This site on the DUF2199 domain-containing protein from Labilithrix poses a mixed chemical problem. Aromatic and aliphatic side chains lie among acidic loops and a few basic residues, so a binder has to cover greasy surface while accommodating the charges around it. The binder here is a nanobody, numbered sequentially along its chain. All structures and binding effects described below come from computation, and none has been measured.

Target sequence: MAFRCTACDADHEALPDLGMRAPDPYLAVPEDERAARTTFSEDRCTVEDDDGVHYFVRGVLYIPIHGQDEPFGLGVWVSQSRTNYERYERNEDMEPTFGWLVNRIGHYAEDTLLLKTRVHFHGGTSRPTFELEPTAHPLALDQRCGISLARAWEIVHRYLPN

Starting nanobody: QVQLVESGGGLAKPGGSLRLSCVATGTDGRIVRAGWYRQAPGKDRELVAEINIFRLTLYADSVKGRFTISRDDAKNAVYLQMSDLKSEDTAVYYCNIGLPEDEDEFVPQSSYWGQGTRVTVSS

This is the structural model for those sequences.
């Protein structure tokens, strides 16, 4: 039941959910410009710049945890084309698409921005899930190989200080 | 063939300004990631500034607040505005750009380097 965390030196009973609040491009827009340049909800985001409009969706990047039935779920944002964003908005059945990861995940020293993902849509009530391109990037390796429970807590503590 | 044309280097006094330009030719692909790197004599090449397709930027600590990277997609160009120049900024500056592959987006993009432009800051 209890787990002694080496990152914060405390006992934990359950791994909390972790989610990036917004896509990094949204966070880069000055707060006084956001009403004019962005739309933002729990699941979708648009950002306008000089090149036009960029479209983002939120979903889950699942990483297996060694010895656990439940994976580590990391809520992150990826890019989508306008067409695929609008199809998702209309809750259409969709084949997998592609998206660029648009969150810098701080516990990974190698930059996670623009990692390529295959985006799986699950319909109705389920958020999309993301499968990283099988490269040597540490995040992609973690998704394929899994991580320890201690490692999962190290990542959580980067974003949720005790 | 993709070619990068760098310009804007030269001699500056401390506190002065220069603007580096890098124009990509021979491609109709959109620049996914671009950056400026520099190499001083006897040192390794280091990142100075980077900008991506979403206009997110990253700067070396030594230049933050003094240098600004930008891009102009209509011209396929990347710029580095250098202000408050210091002698430590003396180096050869190299442009690097990444372009998307023509195939499935799951492959890494191609990366291209310029020939370098010299910046000298001295009193």
């Amino acid at each position: 039941m209890a787990f002694r965390c080496t990152a914060c030196d405390a006992d934990h009973e359950a791994l909390p959910d972790l989610g990036m609040r917004a896509p990094d491009p949204y966070l880069a827009v000055p707060e006084d410009e956001r009403a004019a340049r962005t739309t933002f909800s729990e699941d979708r985001c648009t950002v306008e710049d000089d090149d036009g409009v960029h479209y983002f969706v939120r979903g889950v990047l699942y990483i297996p945890i060694h010895g656990q039935d439940e994976p580590f779920g990391l809520g992150v944002w990826v890019s989508q084309s306008r067409t695929n964003y609008e199809r998702y908005e209309r809750n259409e059945d969709m084949e997998p698409t592609f998206g660029w990861l648009v969150n810098r995940i701080g516990h990974y020293a190698e930059d996670t921005l623009l990692l390529k993902t295959r985006v799986h849509f699950h319909g109705g009530t389920s958020r999309p899930t993301f499968e990283l391109e099988p490269t040597a990037h540490p995040l992609a390796l973690d998704q394929r190989c899994g991580i320890s429970l201690a490692r999962a807590w190290e990542i959580v503590h980067r974003y949720l200080p005790n | 063939q993709v070619q990068l044309v760098e310009s804007g280097g030269g001699l500056a006094k401390p506190g002065g300004s220069l603007r580096l330009s890098c124009v990509a030719t021979g491609t109709d692909g959109r620049i996914v990631r671009a950056g400026w790197y520099r190499q001083a004599p006897g040192k390794d090449r280091e990142l100075v500034a980077e900008i991506n397709i979403f206009r997110l930027t990253l700067y070396a600590d030594s230049v933050k607040g003094r240098f600004t990277i930008s891009r102009d997609d209509a011209k396929n160009a990347v710029y580095l505005q250098m202000s408050d120049l210091k002698s430590e900024d003396t180096a050869v500056y190299y442009c690097n750009i990444g372009l998307p592959e023509d195939e499935d987006e799951f492959v890494p993009q191609s990366s291209y380097w310029g020939q370098g432009t010299r910046v000298t800051v001295s009193s």

In the starting model, the nanobody's CDR2 places F54 among target residues P25, H54, F56, S79, W100, V102 and L114. Beside it, the binder's R55 forms salt bridges with target D49 and D51, and its L56 rests on target D24, P25 and L113. From CDR1, V32 meets target W100, and from CDR3, F106 meets target F98.

The first design changes P to T at position 100, in CDR3, and is predicted to be helpful. Neither residue holds a steady contact with the target. Elsewhere, binder D104 gains a hydrogen bond to target S81, while binder R30 loses its salt bridge to target D51. Removing proline may let the loop settle differently, though the contacts offer no clear explanation. T100 is carried forward.

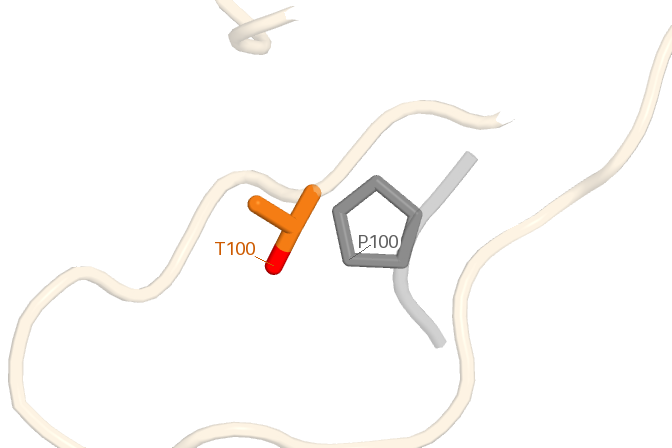
P to T at position 100, with no target residue near enough to draw; close-ups show the old side chain in gray, the new in orange and target residues in blue. Only one of the repeated predictions is pictured each time, with dashes for its possible hydrogen bonds; the discussion ignores those that don't recur across predictions.

Three CDR3 substitutions come next, E to L at position 103, F to S at position 106 and Q to N at position 109, and together they outperform the best design so far in silico. S106 keeps the contact with target F98 and adds a hydrogen bond to target E133, which phenylalanine's side chain cannot make. Position 103 trades a glancing contact with target S81 for equally light ones with F98 and W100, plausible neighbors for leucine. Position 109 still only brushes the target. The credit cannot be divided, and all three are kept.

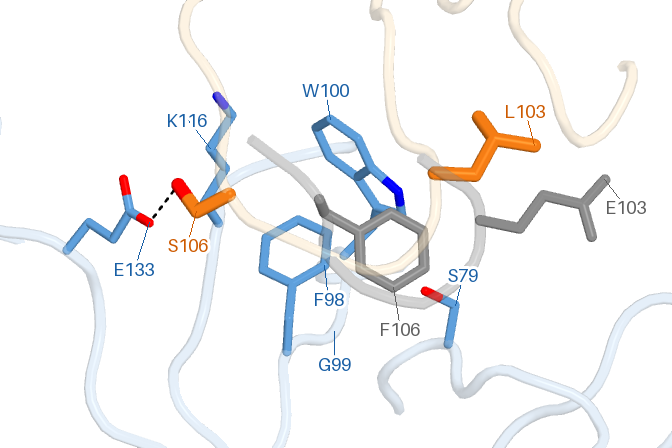
F to S at position 106 and E to L at position 103, near target F98, W100, K116 and E133.

Combining V to S at position 32, F to Y at position 54 and N to D at position 109 gives a much poorer predicted binder. Binder Y54 retains most of phenylalanine's neighbors but loses target S79, and S32 now presents a polar group to target W100. D109 gains a salt bridge to target K116, which evidently does not compensate. Placing hydroxyls against hydrophobic surface is a plausible cost, but neither is tested alone.

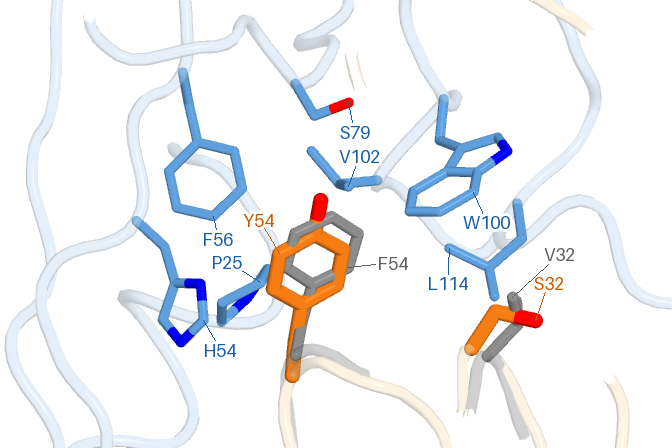
F to Y at position 54 and V to S at position 32, with target P25, H54, F56, S79 and W100.

Changing V to W at position 107, in CDR3, is computed to be unfavorable. Valine's backbone hydrogen-bonds to target K116. Tryptophan lies against target K116 and E133 but loses that bond, and neighboring binder S106 lets go of target F98 and E133. The large ring seems to displace a stretch of loop that was already well seated.

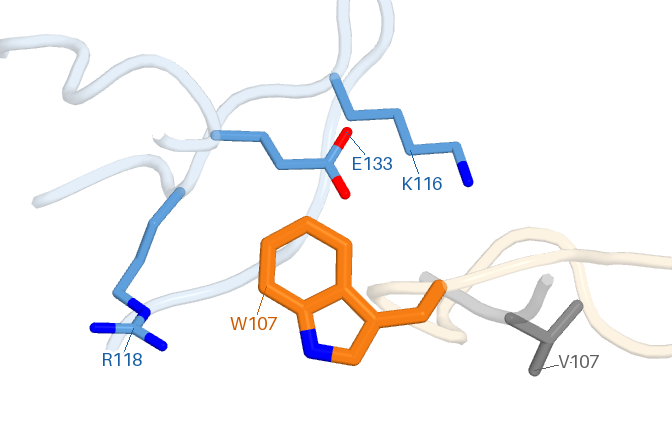
V to W at position 107, beside target K116, R118 and E133.

A design with N to I at position 52, D to E at position 104 and S to Y at position 106 scores about level with the best design so far. In CDR2, I52 adds target L113 to the existing L114 contact, and binder I53 now reaches target W100 and L114. E104 stays against target S81. Y106 spreads over target F98, T117, R118 and E133, bonding to the backbone of E133. The extra contact brings no net predicted gain, so none of these is kept.

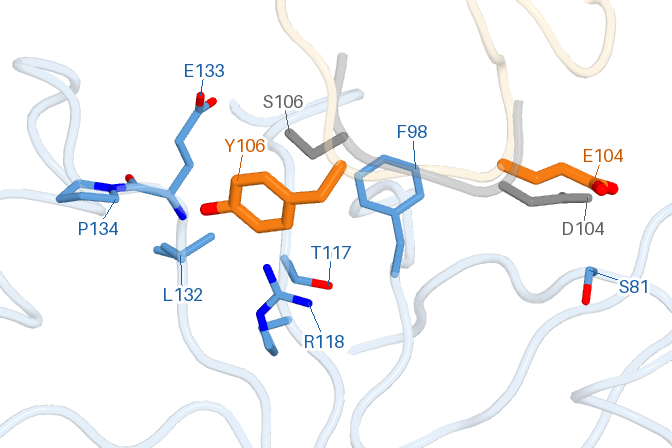
S to Y at position 106 and D to E at position 104, with target S81, F98, T117, R118 and E133.

With P to L at position 108, the nanobody underperforms in silico. Proline only grazes target K116, and leucine finds no steady partner. So little contact is at stake that proline's value may lie in shaping CDR3.

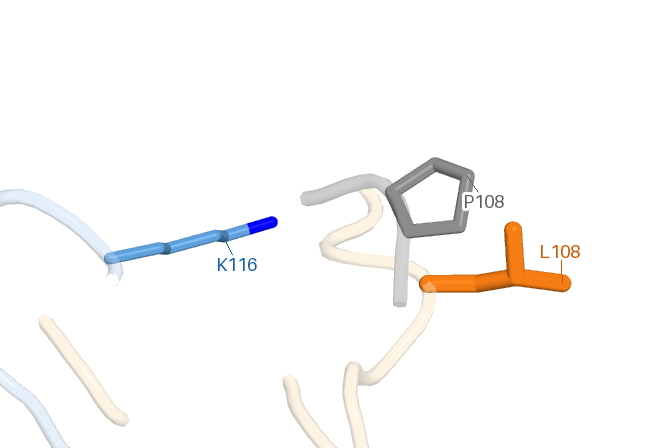
P to L at position 108, near target K116.

Substituting S to R at position 106 is predicted to be harmful. Arginine might seem a natural partner for target E133, yet no salt bridge forms and serine's hydrogen bond is lost, although contact with target F98 remains. The long side chain may be poorly placed to reach the carboxylate, and target K116 puts a like charge nearby.

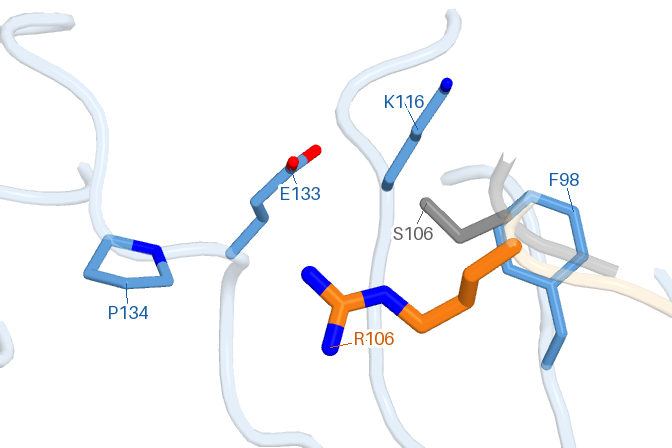
S to R at position 106, among target F98, K116, E133 and P134.

The next design makes F to I at position 54, R to E at position 55 and E to P at position 105, and it scores far below the best design so far. The model cannot place this nanobody reliably, so only the old contacts are informative. The binder gives up the ring that lay among target P25, H54, F56 and W100, and puts an acid where arginine paired with target D49 and D51. Proline also constrains CDR3 at a position that merely skimmed target F98. Any of these could contribute.

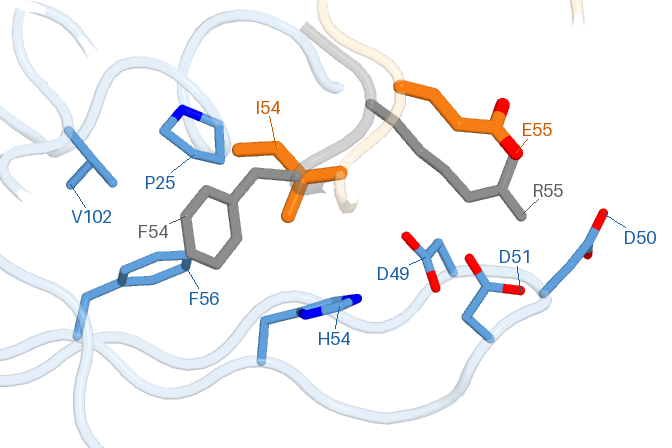
F to I at position 54 and R to E at position 55, with target P25, D49, D51, H54 and F56.

On its own, S to Y at position 106 yields a poorer predicted binder. Tyrosine contacts target F98, K116 and E133 and still hydrogen-bonds to E133, so the contacts do not account for the decline. Taken with arginine, the result suggests that bulk is unwelcome here. It also implies that the substitutions at 52 and 104, one or both, offset tyrosine's cost in the earlier combination.

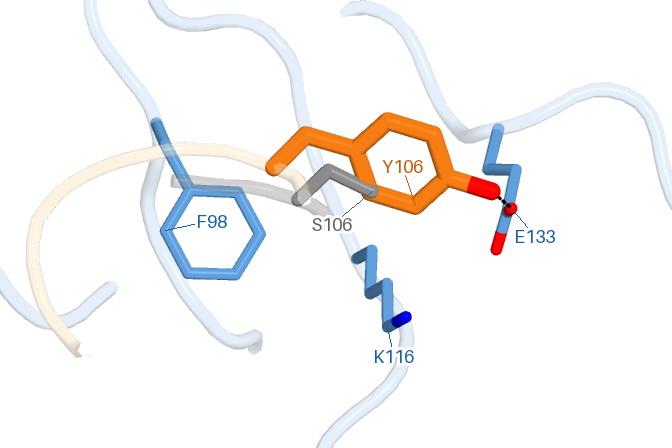
S to Y at position 106, with target F98, K116 and E133.

Shortening E to D at position 105 is computed to be unfavorable. Both acids touch target F98 only lightly, but with aspartate, binder S106 loses its hydrogen bond to target E133. A charge held closer to the backbone may disturb this part of the loop.

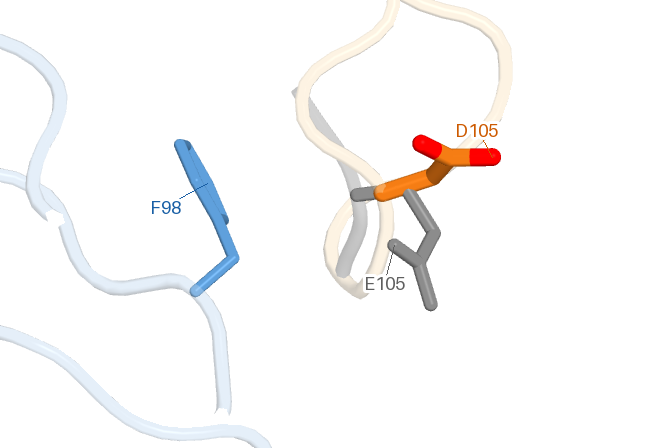
E to D at position 105, next to target F98.

Together, R to F at position 55, L to E at position 56 and P to T at position 108 underperform badly in silico. No trustworthy binding arrangement emerges. Phenylalanine cannot replace arginine's salt bridges to target D49 and D51, and glutamate brings negative charge to where leucine lay on target D24, P25 and L113. The CDR3 proline goes too, so the blame cannot be assigned.

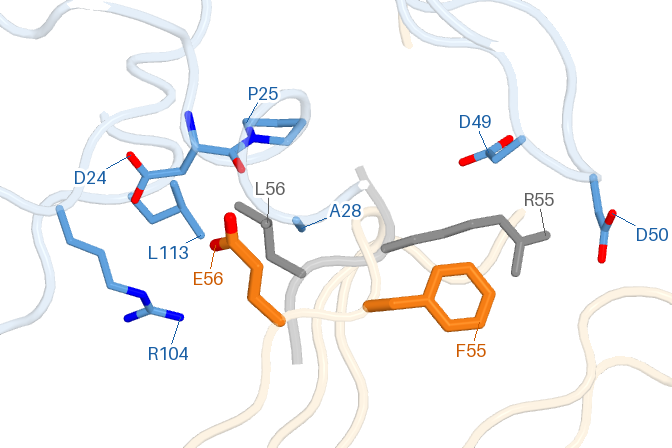
L to E at position 56 and R to F at position 55, with target D24, P25, D49 and L113.

The single substitution F to G at position 54 is predicted to be severely harmful. Without that side chain, the model finds no convincing way to dock the nanobody. The pocket lined by target P25, H54, F56, W100, V102 and L114 would be left empty, and glycine may also loosen CDR2. This is the most direct evidence that binder F54 anchors the modelled interface.

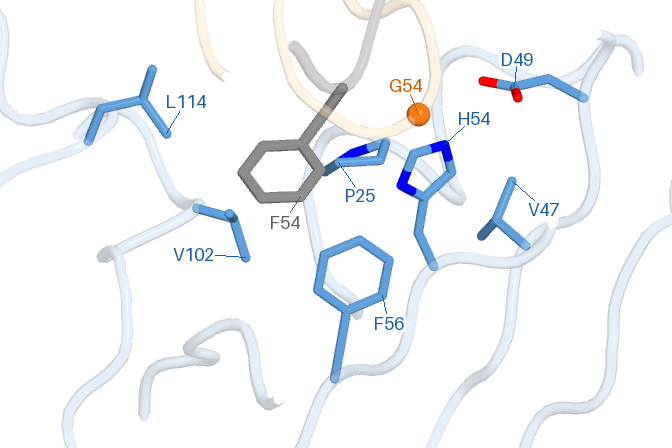
F to G at position 54, surrounded by target P25, H54, F56, V102 and L114.

A design carrying I to L at position 53, L to F at position 56 and L to I at position 103 is a far poorer predicted binder. Binder L53 reaches target W100, and the new ring at 56 adds target A28 to leucine's contacts. However, binder F54 loses target S79, and I103 no longer touches the target steadily. The larger residue at 56 may nudge the anchor out of place, though it is not tested separately.

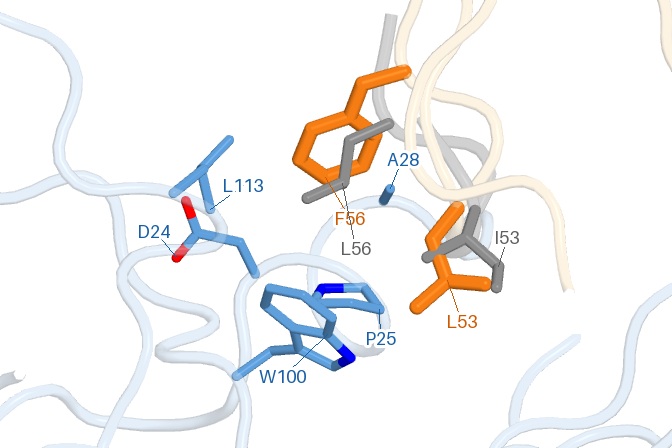
L to F at position 56 and I to L at position 53, with target D24, P25, A28, W100 and L113.

Making R to K at position 55, D to S at position 104 and S to G at position 106 is computed to be strongly unfavorable. Lysine preserves the salt bridges to target D49 and D51 but not arginine's packing against D49. In CDR3, S104 slackens its contact with target S81, G106 loses target F98 and E133, and V107 loses its backbone bond to target K116. Binder F54 again parts from target S79. Keeping the charge at 55 is not enough to withstand these combined changes.

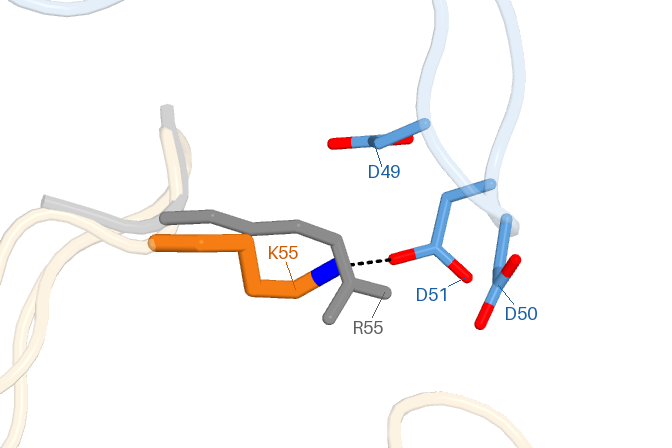
R to K at position 55, facing target D49, D50 and D51.

With N to L at position 52, I to L at position 53 and E to S at position 105, the nanobody scores above the best design so far. Binder L52 covers target L113 as well as L114. Position 53 shifts from faint contacts with target D49 and H54 to firm ones with W100 and L114, while S105 still just skims target F98. Better coverage of the hydrophobic patch is a likely reason, although removing an acid may help too. L53 also appeared in a much poorer predicted binder, so its company matters. All three are kept.

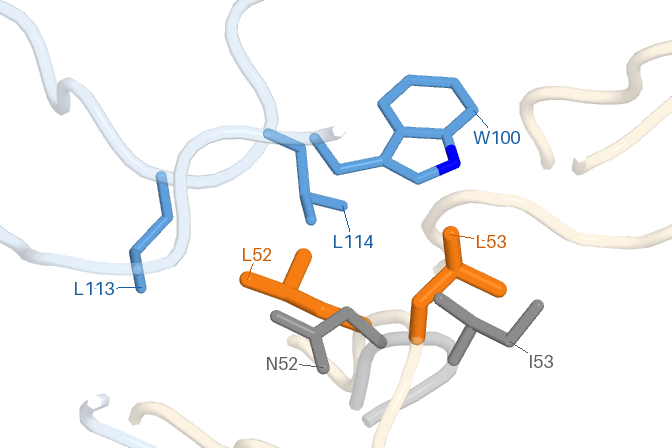
N to L at position 52 and I to L at position 53, against target W100, L113 and L114.

This design is the best overall and far outperforms the starting nanobody in silico, with a confidently modelled interface. It differs from the start by L52, L53, T100, L103, S105, S106 and N109.

Final nanobody: QVQLVESGGGLAKPGGSLRLSCVATGTDGRIVRAGWYRQAPGKDRELVAEILLFRLTLYADSVKGRFTISRDDAKNAVYLQMSDLKSEDTAVYYCNIGLTEDLDSSVPNSSYWGQGTRVTVSS

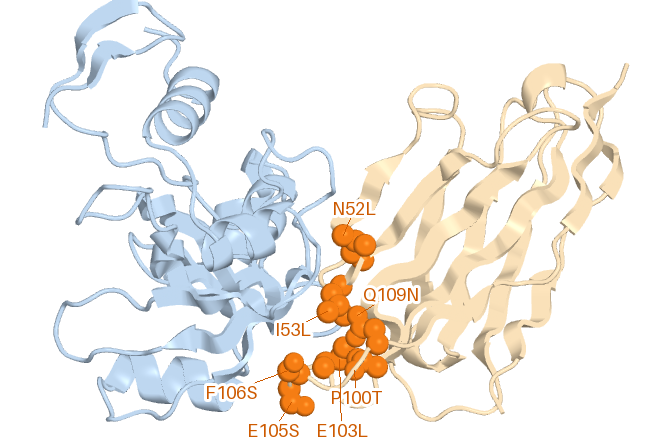
The whole final complex, with the target in pale blue, the binder in pale orange and the side chains that differ from the start as orange spheres.

The predictions favor a binder built around CDR2. Phenylalanine at 54 fills the target's aromatic pocket, leucines at 52, 53 and 56 cover the surface formed by target P25, W100, L113 and L114, and arginine at 55 meets target D49 and D51. Every design that alters 54, 55 or 56 is a far poorer predicted binder, though only glycine at 54 is tested alone.

In CDR3, the predictions favor threonine over proline at 100, a small hydrogen-bonding serine at 106 for target E133, and valine at 107, whose backbone bonds to target K116, followed by proline at 108. In the final model, the backbone of binder L103 also bonds to target W100, and N109 to target K116. They disfavor bulk at 106 or 107, aspartate at 105 and, less certainly, polar groups against the hydrophobic patch or acids facing the target's aspartates. Added contacts alone are a poor guide here, since several designs gain them and still lose predicted binding.